Student: The target is polynucleotide kinase from Enterobacterales.

Target sequence: MQPLVICTIDGVLSDNTNRFHLMKEGSIIEYNERHERDEAIIASIRMLKGFQRTGCDILIVDDRPAEYMEQTESWLKEYGVFFDYLYLPSPKQSGRSFKMKAVKEHLNENGGQIIAVLCTERQDEHDFRNHPHRPTVYTVSRGAM

Starting binder: NEEIKALRIKLNQELKALERELREAGKLNEHVFNELKRKYMEEFRERAKAAKSEEEIREIYEEVAGEAREVILEAARAQ

The two are predicted to dock like this:
């Protein structure tokens, strides 16, 4: 049994608040392209590093399109986020259920026990709180600006 | 299938143990180790998926695990 921590990116490791208007306007391409300018959320990153250093596998999963995989990896490395797995959706995989499907497939192939989840979206919080592994769910909330 | 899963779990455990050993010895470069571990975990997955028998999967495991250990230890020594 290998302890596993799940962590999403937007709003958890990276501050995407200055991009929210692009989502509302339907400017999804520009929204995604601006991710490299996000500030890091240092408290979340320090928490994740603590889990990593105590022997947990780190699984990062997000709805950001897989075409941004290299830029995402570079951003994570720049801020010292070490991870064992990174899952981003291809166009075929895109959708509201991607994160839970990716985690399910990961567990089927690799095993593991989810002990903690760092997330921000209400659907993710709900889904992980109901997961059979009973992880502790840490929901990141940033004040409204 | 099940043999690939079992050996993938075993490889991950061995590499985590190596990480712990290097950290305790003060020889761990976390960036380098993290990149190498992901590389060899992926190499095992890709080669094992293409294998035609469980014997071939076990041979691939031994090759990948041995190479990963050698490369990681050499990188640690170079630090």

Tutor: Every structure and outcome here is a prediction, with no measurement behind it.

Student: The first trial is R20→Q, at a binder residue with no steady target contact. What happens?

Tutor: It is predicted to be neutral. Q20 only grazes target R53, probably too little to matter, so the starting binder stays.

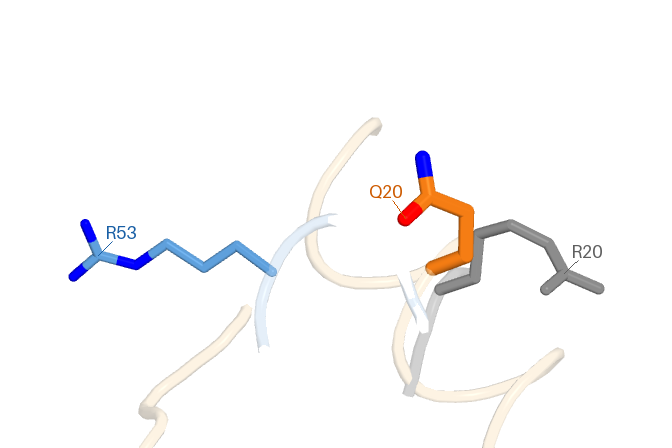
R20→Q near target R53, with the old side chain gray, the new one orange and the target blue. Each close-up shows one of several predicted models, with close polar atoms joined by dashes; the text counts only contacts that most of the models share.

Student: Binder R38 rests on target F83 and D84, hydrogen-bonding to the F83 backbone. What about R38→Q?

Tutor: It comes out behind in the prediction and is dropped. Q38 cannot be placed reliably, but this design may depend on arginine's reach.

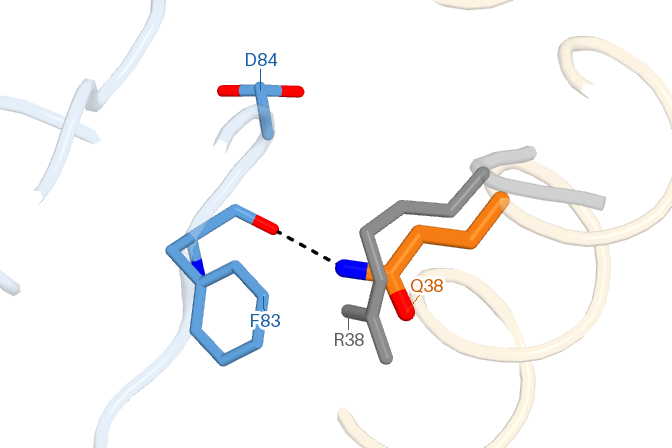
R38→Q beside target F83 and D84.

Student: Next is K16→E + E30→S + K37→G. The original residues form salt bridges with the target: K16 with D57 and D84, E30 with R53, and K37 with D84.

Tutor: Together they are predicted to weaken binding greatly. The pose is uncertain, and although lost charge pairing is a plausible cause, no single mutation can be blamed.

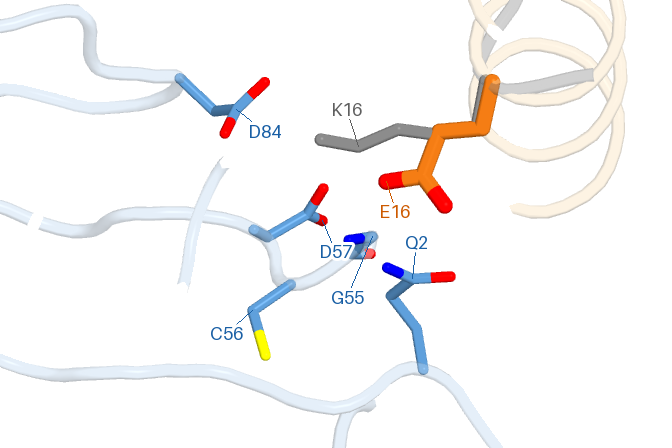
K16→E, laid onto the earlier pose, with target Q2, G55, C56, D57 and D84.

Student: And N34→E? Binder N34 touches target F82 and hydrogen-bonds to the F83 backbone.

Tutor: That is predicted to be deleterious. No dependable pose emerges, though an acid may be unwelcome near target D84.

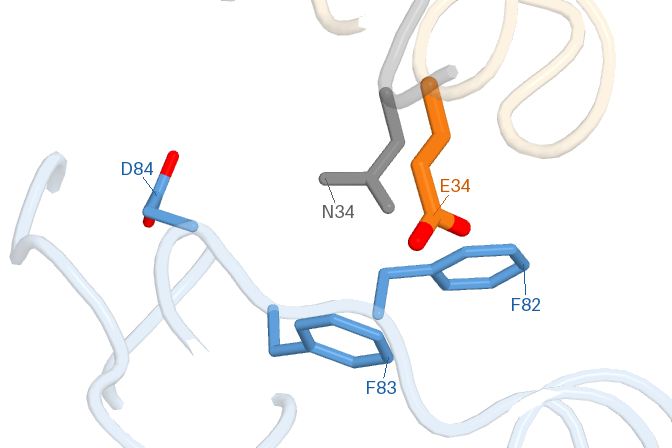
N34→E beside target F82, F83 and D84.

Student: What about K16→T + H31→M + R38→H? Besides the K16 and R38 contacts, this involves binder H31, which lies against target K77 and F82.

Tutor: It falls far behind in the prediction. The new contacts are unclear; losing K16's salt bridges may contribute, but the mutations cannot be separated.

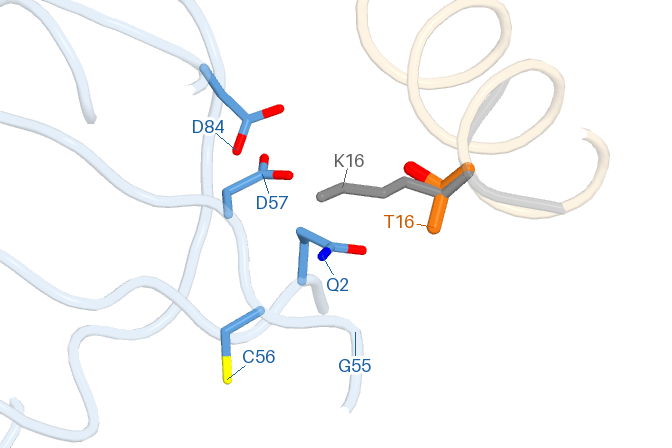
K16→T, laid onto the earlier pose, with target Q2, G55, C56, D57 and D84.

Student: How does N34→Y fare, again replacing the asparagine by target F82 and F83?

Tutor: It is predicted to strengthen binding greatly and becomes the best design so far. From the second helix, Y34 hydrogen-bonds to target Q52 and spreads across Q52, F82, F83 and D84. The ring's broad coverage probably outweighs the loss of binder E19's bond to Q52.

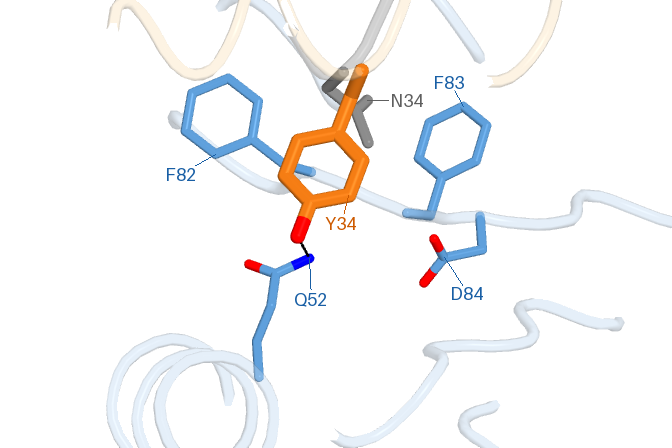
N34→Y with target Q52, F82, F83 and D84.

Student: With Y34 in place, binder H31 touches only target K77. What does H31→R do?

Tutor: The prediction is about level, so H31 stays. R31 contacts target K77 and F82 and bonds to the K77 backbone, but bringing two positive charges together may cancel those gains.

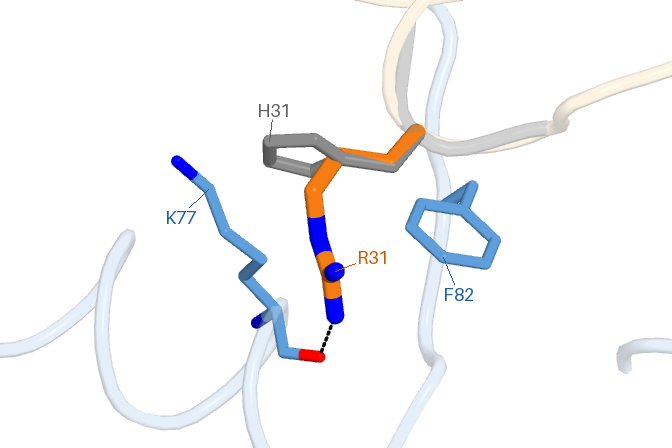
H31→R beside target K77 and F82.

Student: Then K16→F? This first-helix lysine bonds to the target's C56 backbone as well as pairing with D57 and D84.

Tutor: Predicted binding is much weaker. F16 has no trustworthy placement; presumably a nonpolar ring cannot replace a positive charge beside two acids.

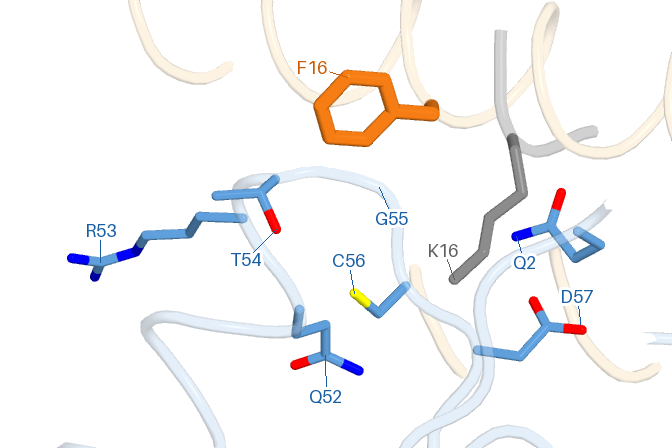
K16→F with target Q2 and Q52 through D57.

Student: Consider Y34→W + K37→R + R38→I. All three original residues contact target D84, with Y34 also covering Q52, F82 and F83.

Tutor: The combination is predicted to be strongly deleterious. W34 lies on target K77, F82 and F83 without the Q52 bond, R37 keeps the D84 bridge and bonds to Y85, and I38 makes no lasting contact. Losing Q52 may matter, but this trial does not isolate it.

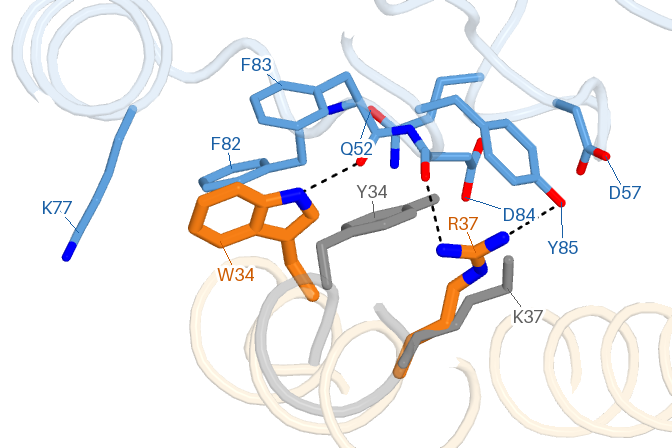
Y34→W + K37→R with target Q52, D57, K77 and F82 through Y85.

Student: What about E30→I, where binder E30 now leans on target F82?

Tutor: It comes out far behind in the prediction. I30 still touches F82, so the contacts do not explain this. Perhaps a negative charge suits the nearby target K49 and R53.

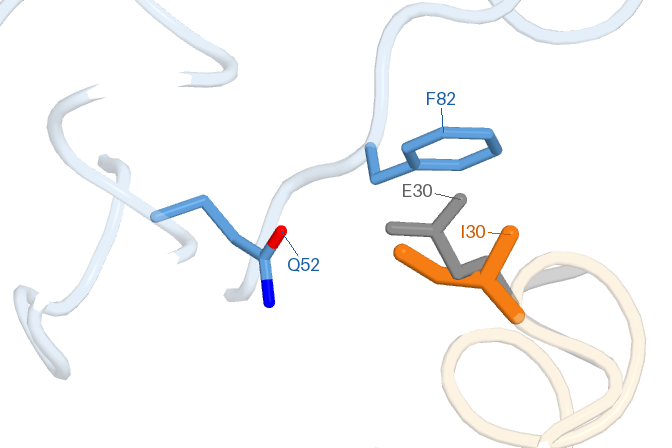
E30→I near target Q52 and F82.

Student: Binder K5 bonds to the target's N108 backbone and rests against E109. And K5→E?

Tutor: A large loss of binding is predicted. E5 merely brushes target M1 and G111, suggesting that the reversed charge is repelled by E109.

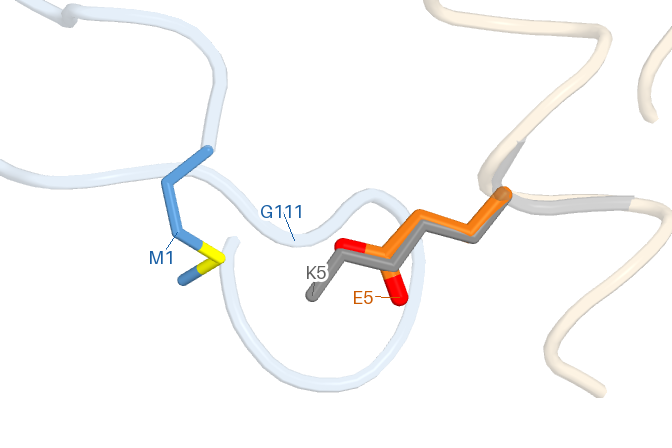
K5→E near target M1 and G111, with the old binder laid onto the new pose.

Student: Next comes H31→E, at the histidine touching target K77.

Tutor: This is predicted to be beneficial, and E31 joins Y34 in the best design so far. It contacts target K77 and F82 and forms a salt bridge with K77, while binder E30 pairs with target K49. The likely advantage is covering both K77 and F82 without arginine's repulsion.

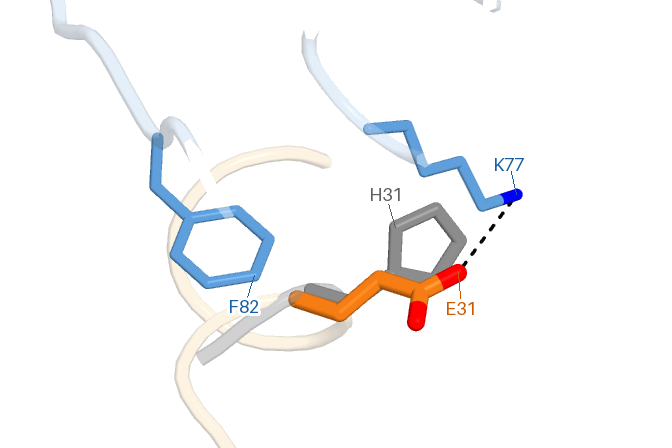
H31→E beside target K77 and F82.

Student: In that design, binder R38 still meets target F83 and D84. What does R38→E do?

Tutor: It is predicted to be neutral and is not kept. E38 gives up those contacts and sits near target E73, another acid. The contacts do not explain this tolerance, though Y34 and E31 may make R38 less necessary than it is in the starting binder.

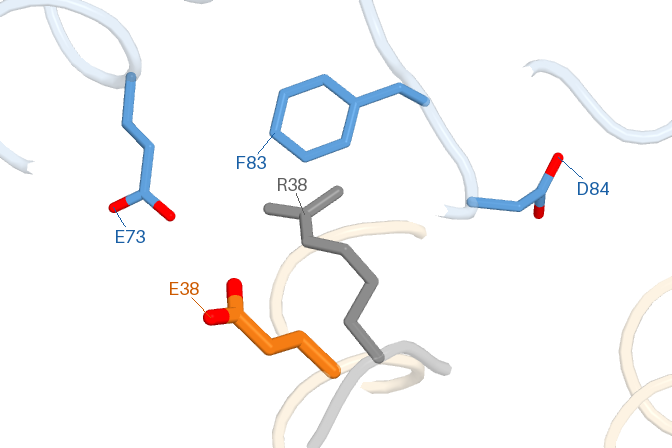
R38→E with target E73, F83 and D84.

Student: And M41→F, where the methionine only skims target Y85?

Tutor: It is predicted to weaken binding. F41 settles against Y85, but binder K16 loses its salt bridge to target D84. That rearrangement may cost more than the ring adds.

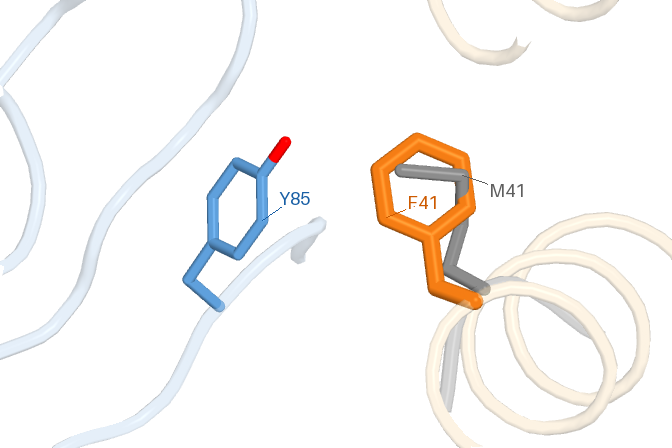
M41→F beside target Y85.

Student: Binder R8 pairs with target E109 and hydrogen-bonds to N110. What happens with R8→S?

Tutor: The prediction hardly changes, and R8 stays. S8 has no stable contact, so those interactions appear dispensable.

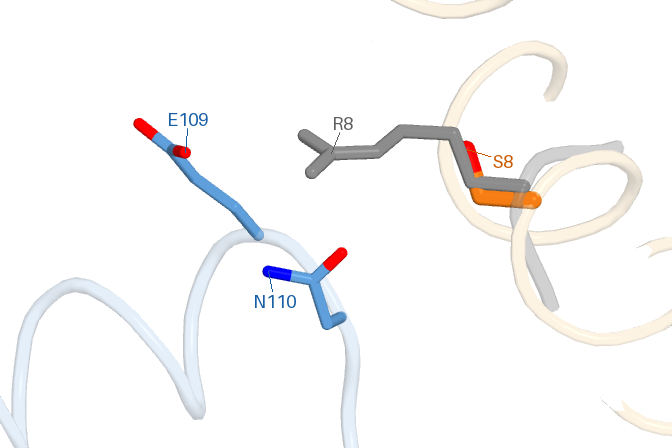
R8→S near target E109 and N110.

Student: What about K37→I, replacing a lysine paired with target D84?

Tutor: That is predicted to be highly deleterious. I37 scarcely reaches D84, which suggests that this salt bridge matters much more than R8's.

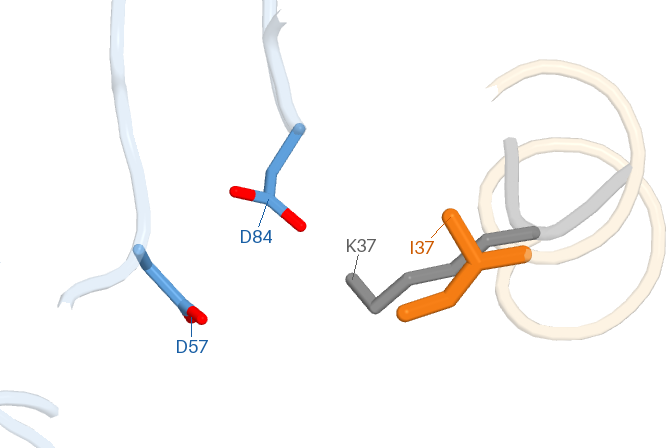
K37→I near target D57 and D84.

Student: Next is N12→H + R20→Q + E35→D. Binder N12 hydrogen-bonds to target D57, R20 has no steady partner, and E35 pairs with target K77.

Tutor: It comes out ahead in the prediction, so all three enter the best design so far. H12 keeps the bond and nestles against target D57, D84 and Y85. Q20 bonds to the target's R53 backbone and touches G55, while D35 retains the K77 bridge. Broader contact along the first helix may help, but no mutation earns the credit alone.

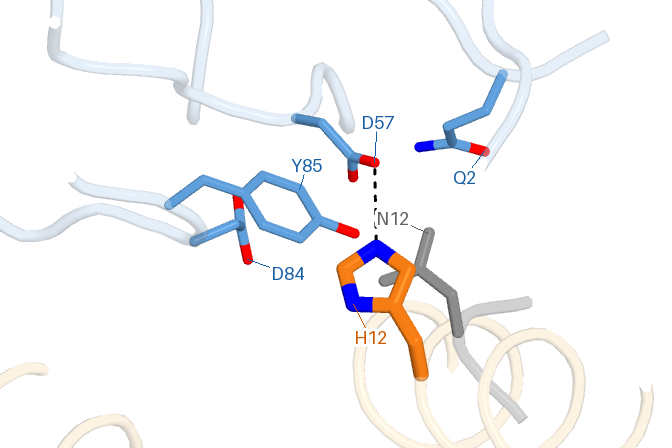
N12→H with target Q2, D57, D84 and Y85.

Student: And H12→N + R23→S + D35→Q? H12 and D35 have the contacts just described, and binder R23 lies against target R53 despite their like charges.

Tutor: Binding is predicted to weaken sharply. N12 keeps only the bond to target D57, and S23 and Q35 disengage. Lost packing and the missing bridge to target K77 could both contribute.

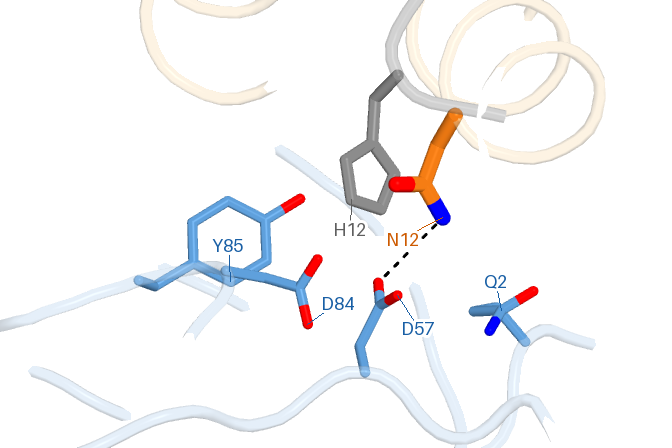
H12→N with target Q2, D57, D84 and Y85.

Student: What does E31→Y do, given that the glutamate touches target F82 and pairs with K77?

Tutor: It comes out level in the prediction, so E31 stays. Y31 touches both residues and bonds to the K77 backbone, which may compensate for the salt bridge.

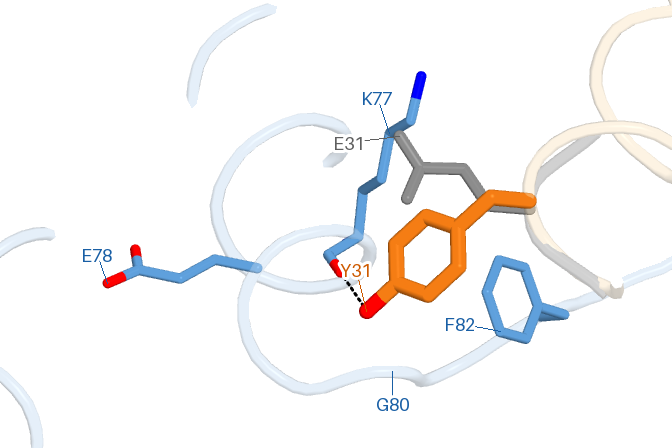
E31→Y with target K77, E78, G80 and F82.

Student: Which design is best overall?

Tutor: The one carrying N12→H + R20→Q + H31→E + N34→Y + E35→D. It is far ahead of the start in the prediction, with a confidently modelled interface.

Final binder: NEEIKALRIKLHQELKALEQELREAGKLNEEVFYDLKRKYMEEFRERAKAAKSEEEIREIYEEVAGEAREVILEAARAQ

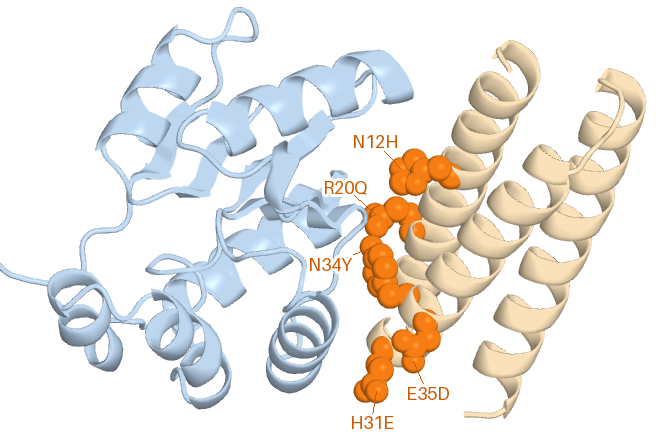
The final complex, with the target pale blue, the binder pale orange and the changed side chains as orange spheres.

Student: So what does this target want from a binder?

Tutor: The predictions favor tyrosine at binder position 34, covering target F82 and F83 while bonding to Q52. They also favor lysines at 16 and 37, facing the target's acidic D57 and D84, and at 5, beside target E109.

Near the target's K49, K77 and F82, they favor glutamate at binder position 30 and glutamate or tyrosine at 31. Binder H12, Q20 and D35 are supported only as a group, while positions 8 and 38 tolerate some change once Y34 and E31 are present.

The predictions argue against nonpolar replacements at 16, 30 or 37, acids at 5 or 34, and phenylalanine at 41, where an added contact comes with weaker predicted binding.